Target, an ATPase from Paenibacillus: MDEVEKGLYDWIDSLKTEHDKIMELANEKCIEIAVLEGRRKVASAAVDEIKDDVLREKFYNKFIRDVSEAIDKASDELIDLRAARKELKTHLSAIESAMKSSSYSKAP

Starting design, an 80-residue minibinder: SDEEDELEAQILFNELIYLIRKTREALEAGDPEEARSYLARFAKAFREYVEVAAMLPDPEAHRDDIREFANAYRELKARI

A model of the two together, with the target as the first chain:
Amino acid sequence: MDEVEKGLYDWIDSLKTEHDKIMELANEKCIEIAVLEGRRKVASAAVDEIKDDVLREKFYNKFIRDVSEAIDKASDELIDLRAARKELKTHLSAIESAMKSSSYSKAP
Amino acid sequence: SDEEDELEAQILFNELIYLIRKTREALEAGDPEEARSYLARFAKAFREYVEVAAMLPDPEAHRDDIREFANAYRELKARI
Repeated sequence: MDEVEKGLYDWIDSLKTEHDKIMELANEKCIEIAVLEGRRKVASAAVDEIKDDVLREKFYNKFIRDVSEAIDKASDELIDLRAARKELKTHLSAIESAMKSSSYSKAP
Repeated sequence: SDEEDELEAQILFNELIYLIRKTREALEAGDPEEARSYLARFAKAFREYVEVAAMLPDPEAHRDDIREFANAYRELKARI
């Protein structure tokens, strides 16, 4: 009996750990986007300082276009992390509710 | 918790900025159907952002952002 109860709480704890990891990853992604946005803002101001057309185009591609694509990718990943967190919270809420009901109806 | 709500608001803020940009890009590309799709997603995320921001310890800190998002929505809606 102690083994079953331990297994149930270990499972719940693992799901809570997964939730905390998703929260950490989401926070890291928010920071990544903020950094990339800052870089793109500076690069957008800087590109007009480059007089050579070939060098200016290479700068634009590397520091504006590629950075914009990285921001879009990170933004989509952040949307997915938020969805995963919501799904996990829904699962945890249901599991904890079921455990509470089982606890109140324990009569083996 | 306050930390979870603060992170949720931060995630939603990033999502709103992204969806505004994608809506504008779709309009510039002459694709109003794609723009309507992004704007509909924006509207849903914006309602969630307002709700989460109201739960934060300092709701006043987000009022300027809410106003700016509302203005952006109205501007983009009128163009579609």

The site was a helical surface of the target, where nonpolar M23, A26, C30, L78 and I79 lay among acidic D72 and D76 and basic R82, R85 and K86. The binder met it mainly through its first helix, with E48 reaching in from the second. All structures and effects on binding here were computed, not measured. Each round altered the template, the best design up to that point.

## Round 1

The replacements were L to I at position 7, N to Q at 14 and K to A at 22. The old residues had touched target M23 and N27, L78, and D72, respectively. The variant was predicted to engage the target far less tightly than the template. It had no reliable pose, and no single replacement could be blamed.

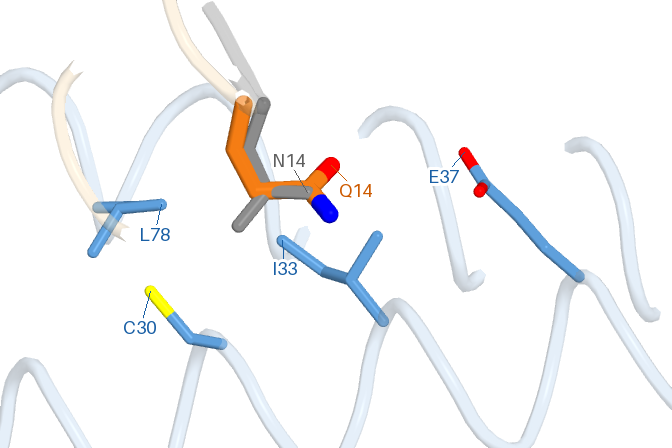
N to Q at position 14 near target C30, I33, E37 and L78, with the old side chain gray, the new orange and the target blue. These views use one predicted model apiece and draw its polar contacts as dashes; the discussion ignores those that don't recur across predictions.

## Round 2

This round combined I to L at position 11, R to V at 21 and E to R at 48. Binder I11 had rested against target A26, L78 and R82, while R21 paired with target D72, and E48 with target R82 and K86. Predicted affinity was much lower, and placement was uncertain. An arginine facing basic residues may have contributed.

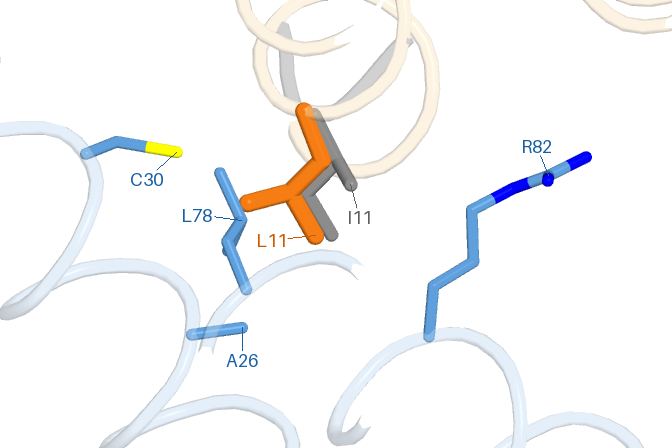
I to L at position 11, overlaid on the template's pose, with target A26, C30, L78 and R82.

## Round 3

R to K at position 47 changed a second-helix residue with no lasting target contact. In the model, the variant performed like the template, which was retained. Lysine kept the charge and likewise stayed clear of the target.

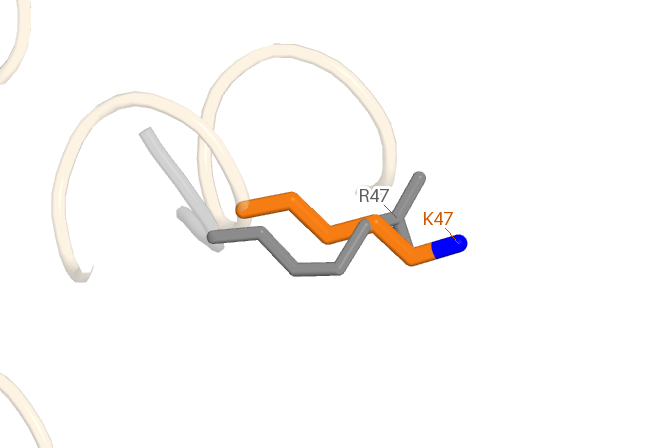
R to K at position 47, with no target residue close enough to draw.

## Round 4

E to D at position 8, I to L at 11 and R to K at 21 were made together. Binder E8 had formed salt bridges to target R82 and R85, I11 had touched target A26, L78 and R82, and R21 had paired with target D72. The predicted grip was far looser, without a dependable pose. Charges were conserved, so reach or shape probably mattered.

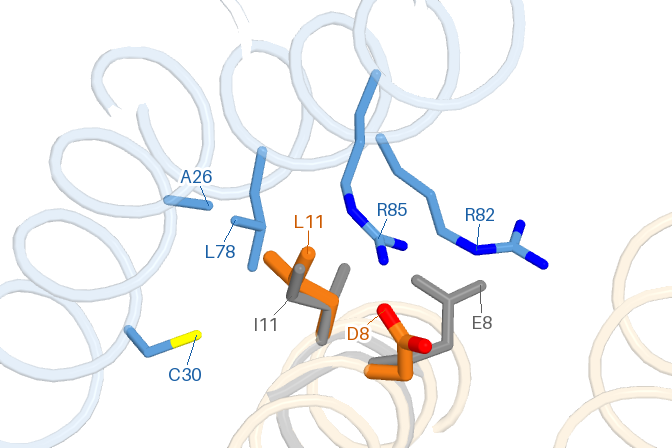
I to L at position 11 and E to D at 8, overlaid on the template's pose, with target A26, C30, L78, R82 and R85.

## Round 5

R to F at position 21 replaced an arginine that paired with target D72 despite lying near target R40. The computation marked it as strongly affinity-lowering. Phenylalanine only grazed R40, suggesting that the salt bridge was worth more than relief from the neighboring positive charge.

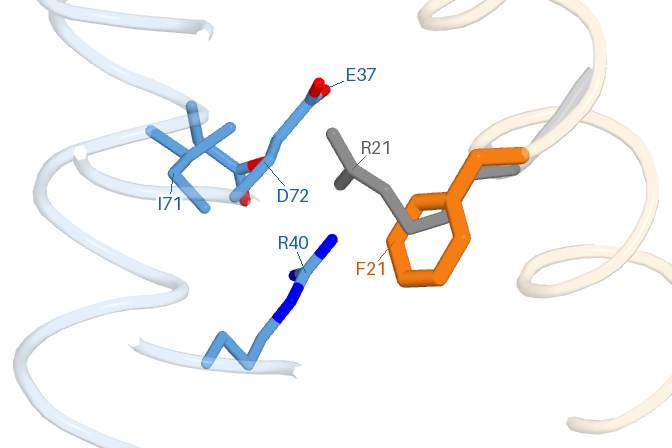
R to F at position 21, with target E37, R40, I71 and D72.

## Round 6

The replacements were E to N at position 8, R to Y at 41 and E to M at 48. Both glutamates had paired with the target's basic patch around R82, and binder R41 had brushed target I79. The variant was expected to bind much more weakly than the template. No convincing pose emerged, plausibly because the patch lost acidic partners.

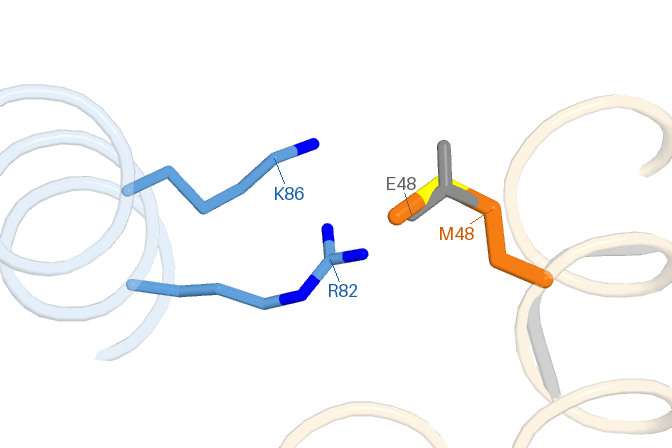
E to M at position 48, overlaid on the template's pose, with target R82 and K86.

## Round 7

E to Q at position 8 altered the binder's partner for target R82 and R85. Modelled engagement was far weaker, and the binder could not be placed with confidence. Glutamine is nearly the same size as glutamate, so the missing charge was the likely cause.

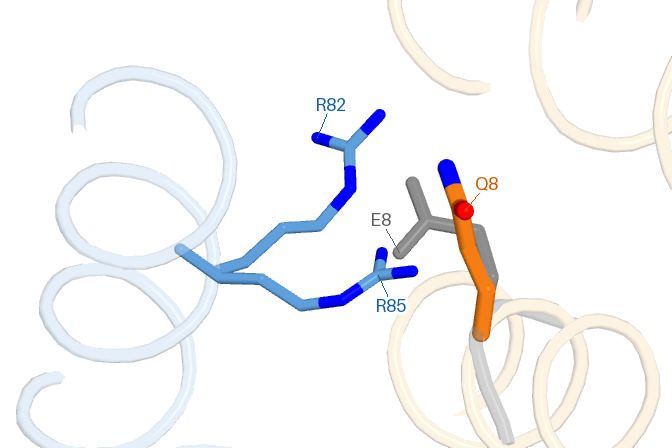
E to Q at position 8, overlaid on the template's pose, with target R82 and R85.

## Round 8

N to L at position 14 changed a polar residue lying against target L78. Predicted affinity was higher, and the variant became the template. Leucine touched target C30 and I33 as well as L78, probably suiting this nonpolar patch better than an amide did. Binder E4 also reached target H19, while I11 left target A26.

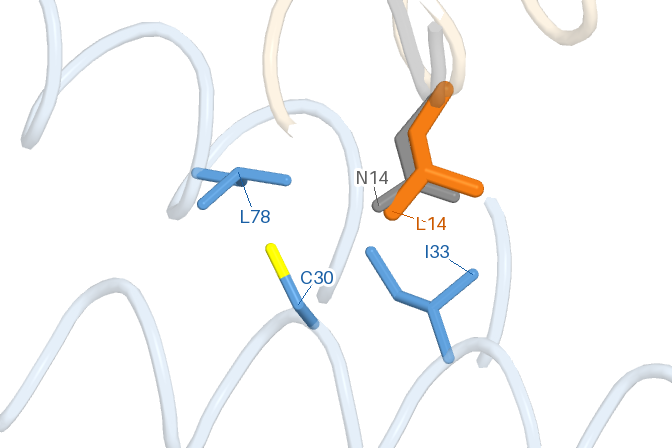
N to L at position 14, with target C30, I33 and L78.

## Round 9

I to F at position 11 enlarged a residue touching target L78 and R82. The variant's computed performance matched that of the template, which stayed. The ring added target M23, A26, N27 and C30, but binder L7 lost target N27 and binder Q10 lost target C30, perhaps cancelling the gain.

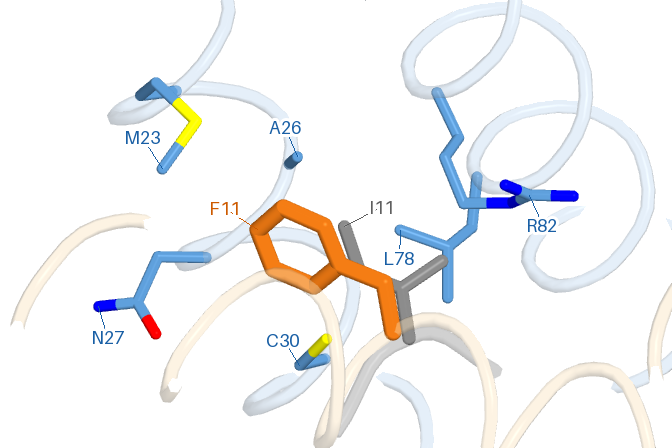
I to F at position 11, with target M23, A26, N27, C30, L78 and R82.

## Round 10

This round made E to D at position 8, L to M at 14 and K to E at 22. The old residues had met target R82 and R85, the C30, I33 and L78 patch, and D72, respectively. The modelled grip loosened greatly. Aspartate paired only with R82, methionine missed L78, and the new glutamate faced the like charge of D72. Any of these could have hurt.

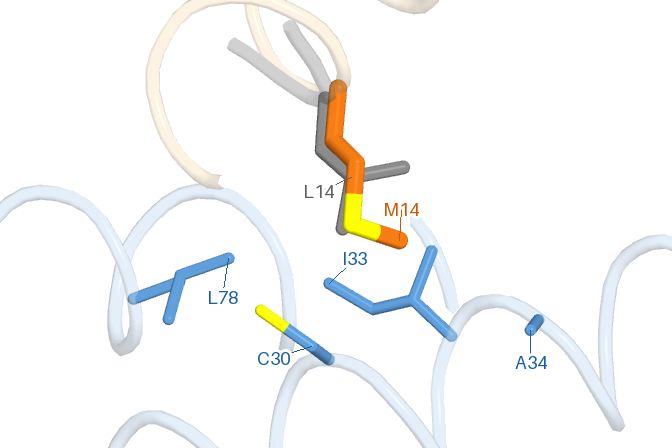
L to M at position 14, with target C30, I33, A34 and L78.

## Round 11

E to R at position 3 accompanied L to F at 7 and L to A at 14. Binder E3 had skimmed target M23, L7 had touched target M23 and N27, and L14 had covered the target's nonpolar patch. The set was predicted to lower affinity sharply. Arginine found no stable partner, phenylalanine traded N27 for target A26, and alanine scarcely reached target L78. Uncovering the patch was a plausible cost.

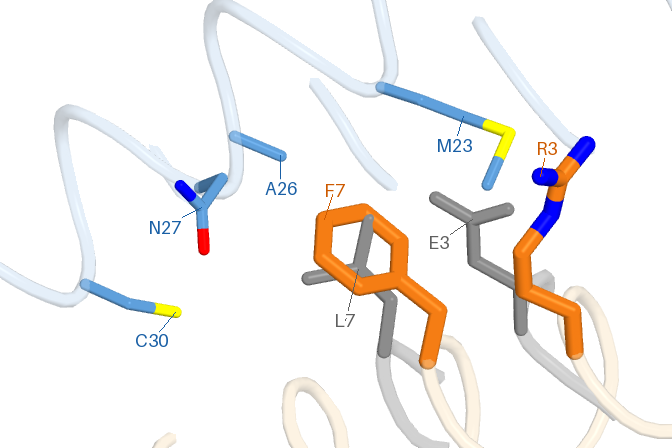
L to F at position 7 and E to R at 3, with target M23, A26, N27 and C30.

## Round 12

E to K at position 15 reversed the charge of a residue resting on target I79. The variant was predicted to bind far more weakly, and its pose was unreliable. Lysine may have been repelled by nearby target R82.

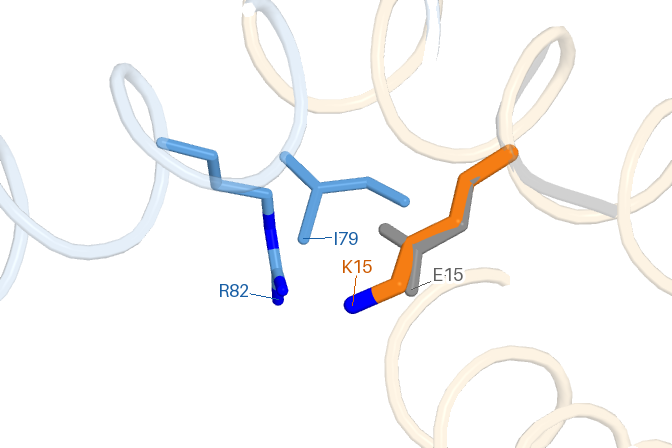
E to K at position 15, overlaid on the template's pose, with target I79 and R82.

## Round 13

The replacements were Y to N at position 18, R to K at 47 and E to D at 48. Binder Y18 had lain across target D72, S75 and I79 and hydrogen-bonded to D76. Binder R47 had no steady partner, and E48 had paired with target R82 and K86. The variant was predicted to engage more tightly and became the template.

Asparagine hydrogen-bonded to target D72, lysine remained free, and aspartate kept target R82. Binder E8 switched from target R85 to K86, L7 gained target A26, and L14 lost target L78. Since the lysine alone had made little difference, the gain probably involved position 18, 48 or both.

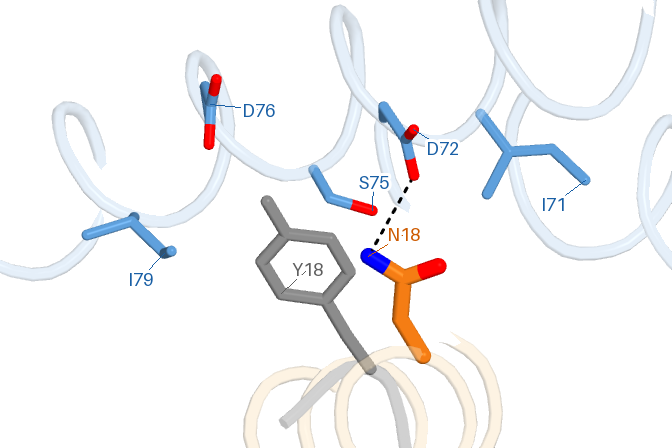
Y to N at position 18, with target I71, D72, S75, D76 and I79.

## Round 14

L to F at position 14 came with R to Y at 21 and D to W at 48. The old residues had touched target C30 and I33, R40 and D72, and R82, respectively. Computed affinity was much lower. Phenylalanine added target A34 and tyrosine lay against R40, but tryptophan hardly met R82. The lost salt bridges at 21 and 48, and from binder E8 to target K86, probably outweighed the new packing.

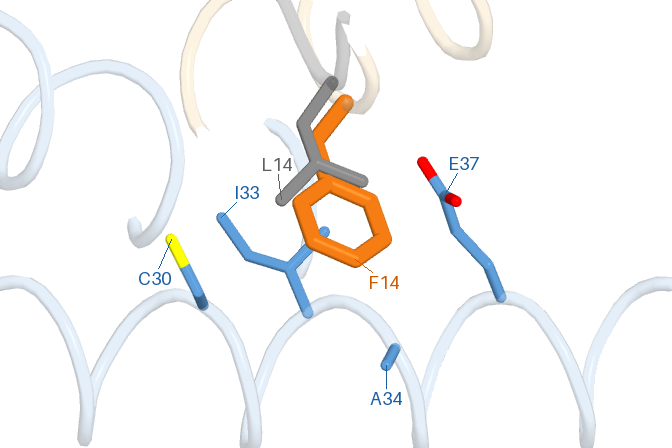
L to F at position 14, with target C30, I33, A34 and E37.

## Round 15

K to Q at position 44 changed a residue without a persistent target contact. The variant was predicted to perform like the template and was not kept. Glutamine made no lasting contact either.

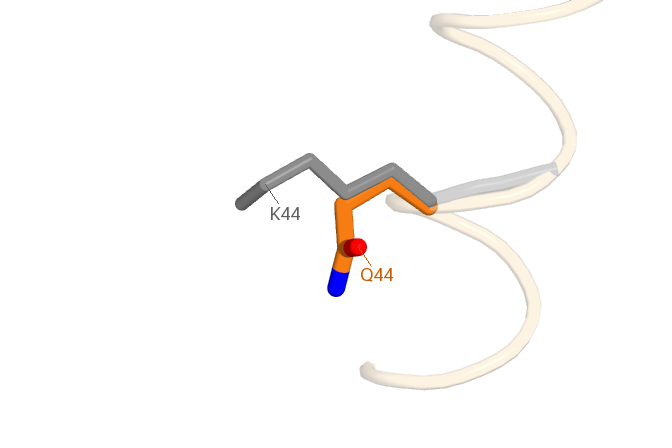
K to Q at position 44, with no target residue close enough to draw.

## Round 16

N to Y at position 18, R to D at 21 and K to H at 22 replaced residues that all bonded to target D72. The expected grip was far looser. Tyrosine regained its earlier contacts, but aspartate had no steady partner and histidine only brushed D72. Losing the salt bridges there probably mattered, although others re-formed at target R82 and R85.

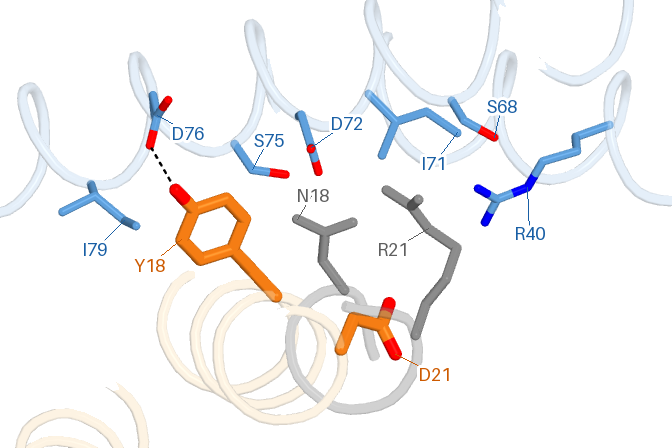
N to Y at position 18 and R to D at 21, with target R40, S68, I71, D72, S75, D76 and I79.

## Round 17

E to L at position 15 changed the glutamate lying against target I79. The model marked it as affinity-enhancing, and it was kept. Leucine touched target S75 and I79, while binder R21 gained a hydrogen bond to the backbone of target S68. This spot apparently suited a nonpolar side chain better than either charged one.

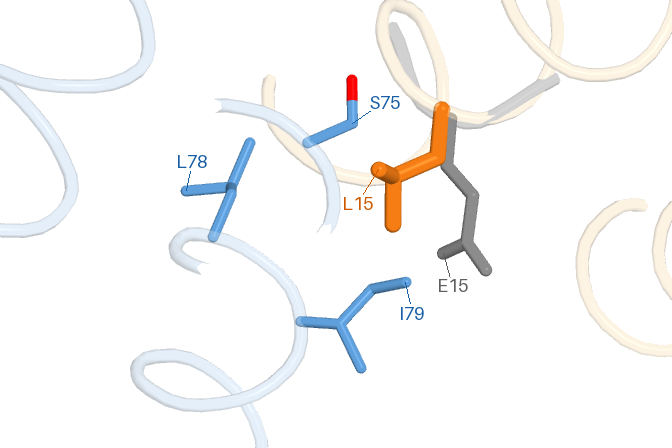
E to L at position 15, with target S75, L78 and I79.

## What the predictions favored

The best design carried L14, L15, N18, K47 and D48. It had a confidently modelled interface and was predicted to bind far better than the start.

Final design: SDEEDELEAQILFLLLINLIRKTREALEAGDPEEARSYLARFAKAFKDYVEVAAMLPDPEAHRDDIREFANAYRELKARI

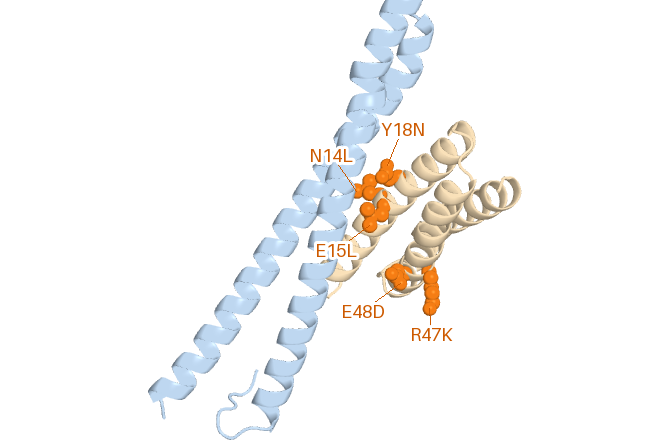
The final complex, with the target pale blue, the binder pale orange and side chains that differ from the start as orange spheres.

The predictions favored a nonpolar middle flanked by complementary charges. Binder L14 covered target C30 and I33, and L15 covered target S75 and I79, each improving the design on its own. Binder L7 and I11 continued the packing over target M23, A26 and L78, and phenylalanine at 11 was tolerated without benefit.

The target's basic patch favored acids: binder E8 for R82 and K86, D48 for R82, and E4 for K89. Target D72 favored binder R21 and K22, joined by N18, although the support for positions 18, 22 and 48 came only from combined replacements. Positions 44 and 47 tolerated the mild changes tried. The clearest things to avoid were neutralizing E8, exchanging R21 for an aromatic ring and placing lysine at 15.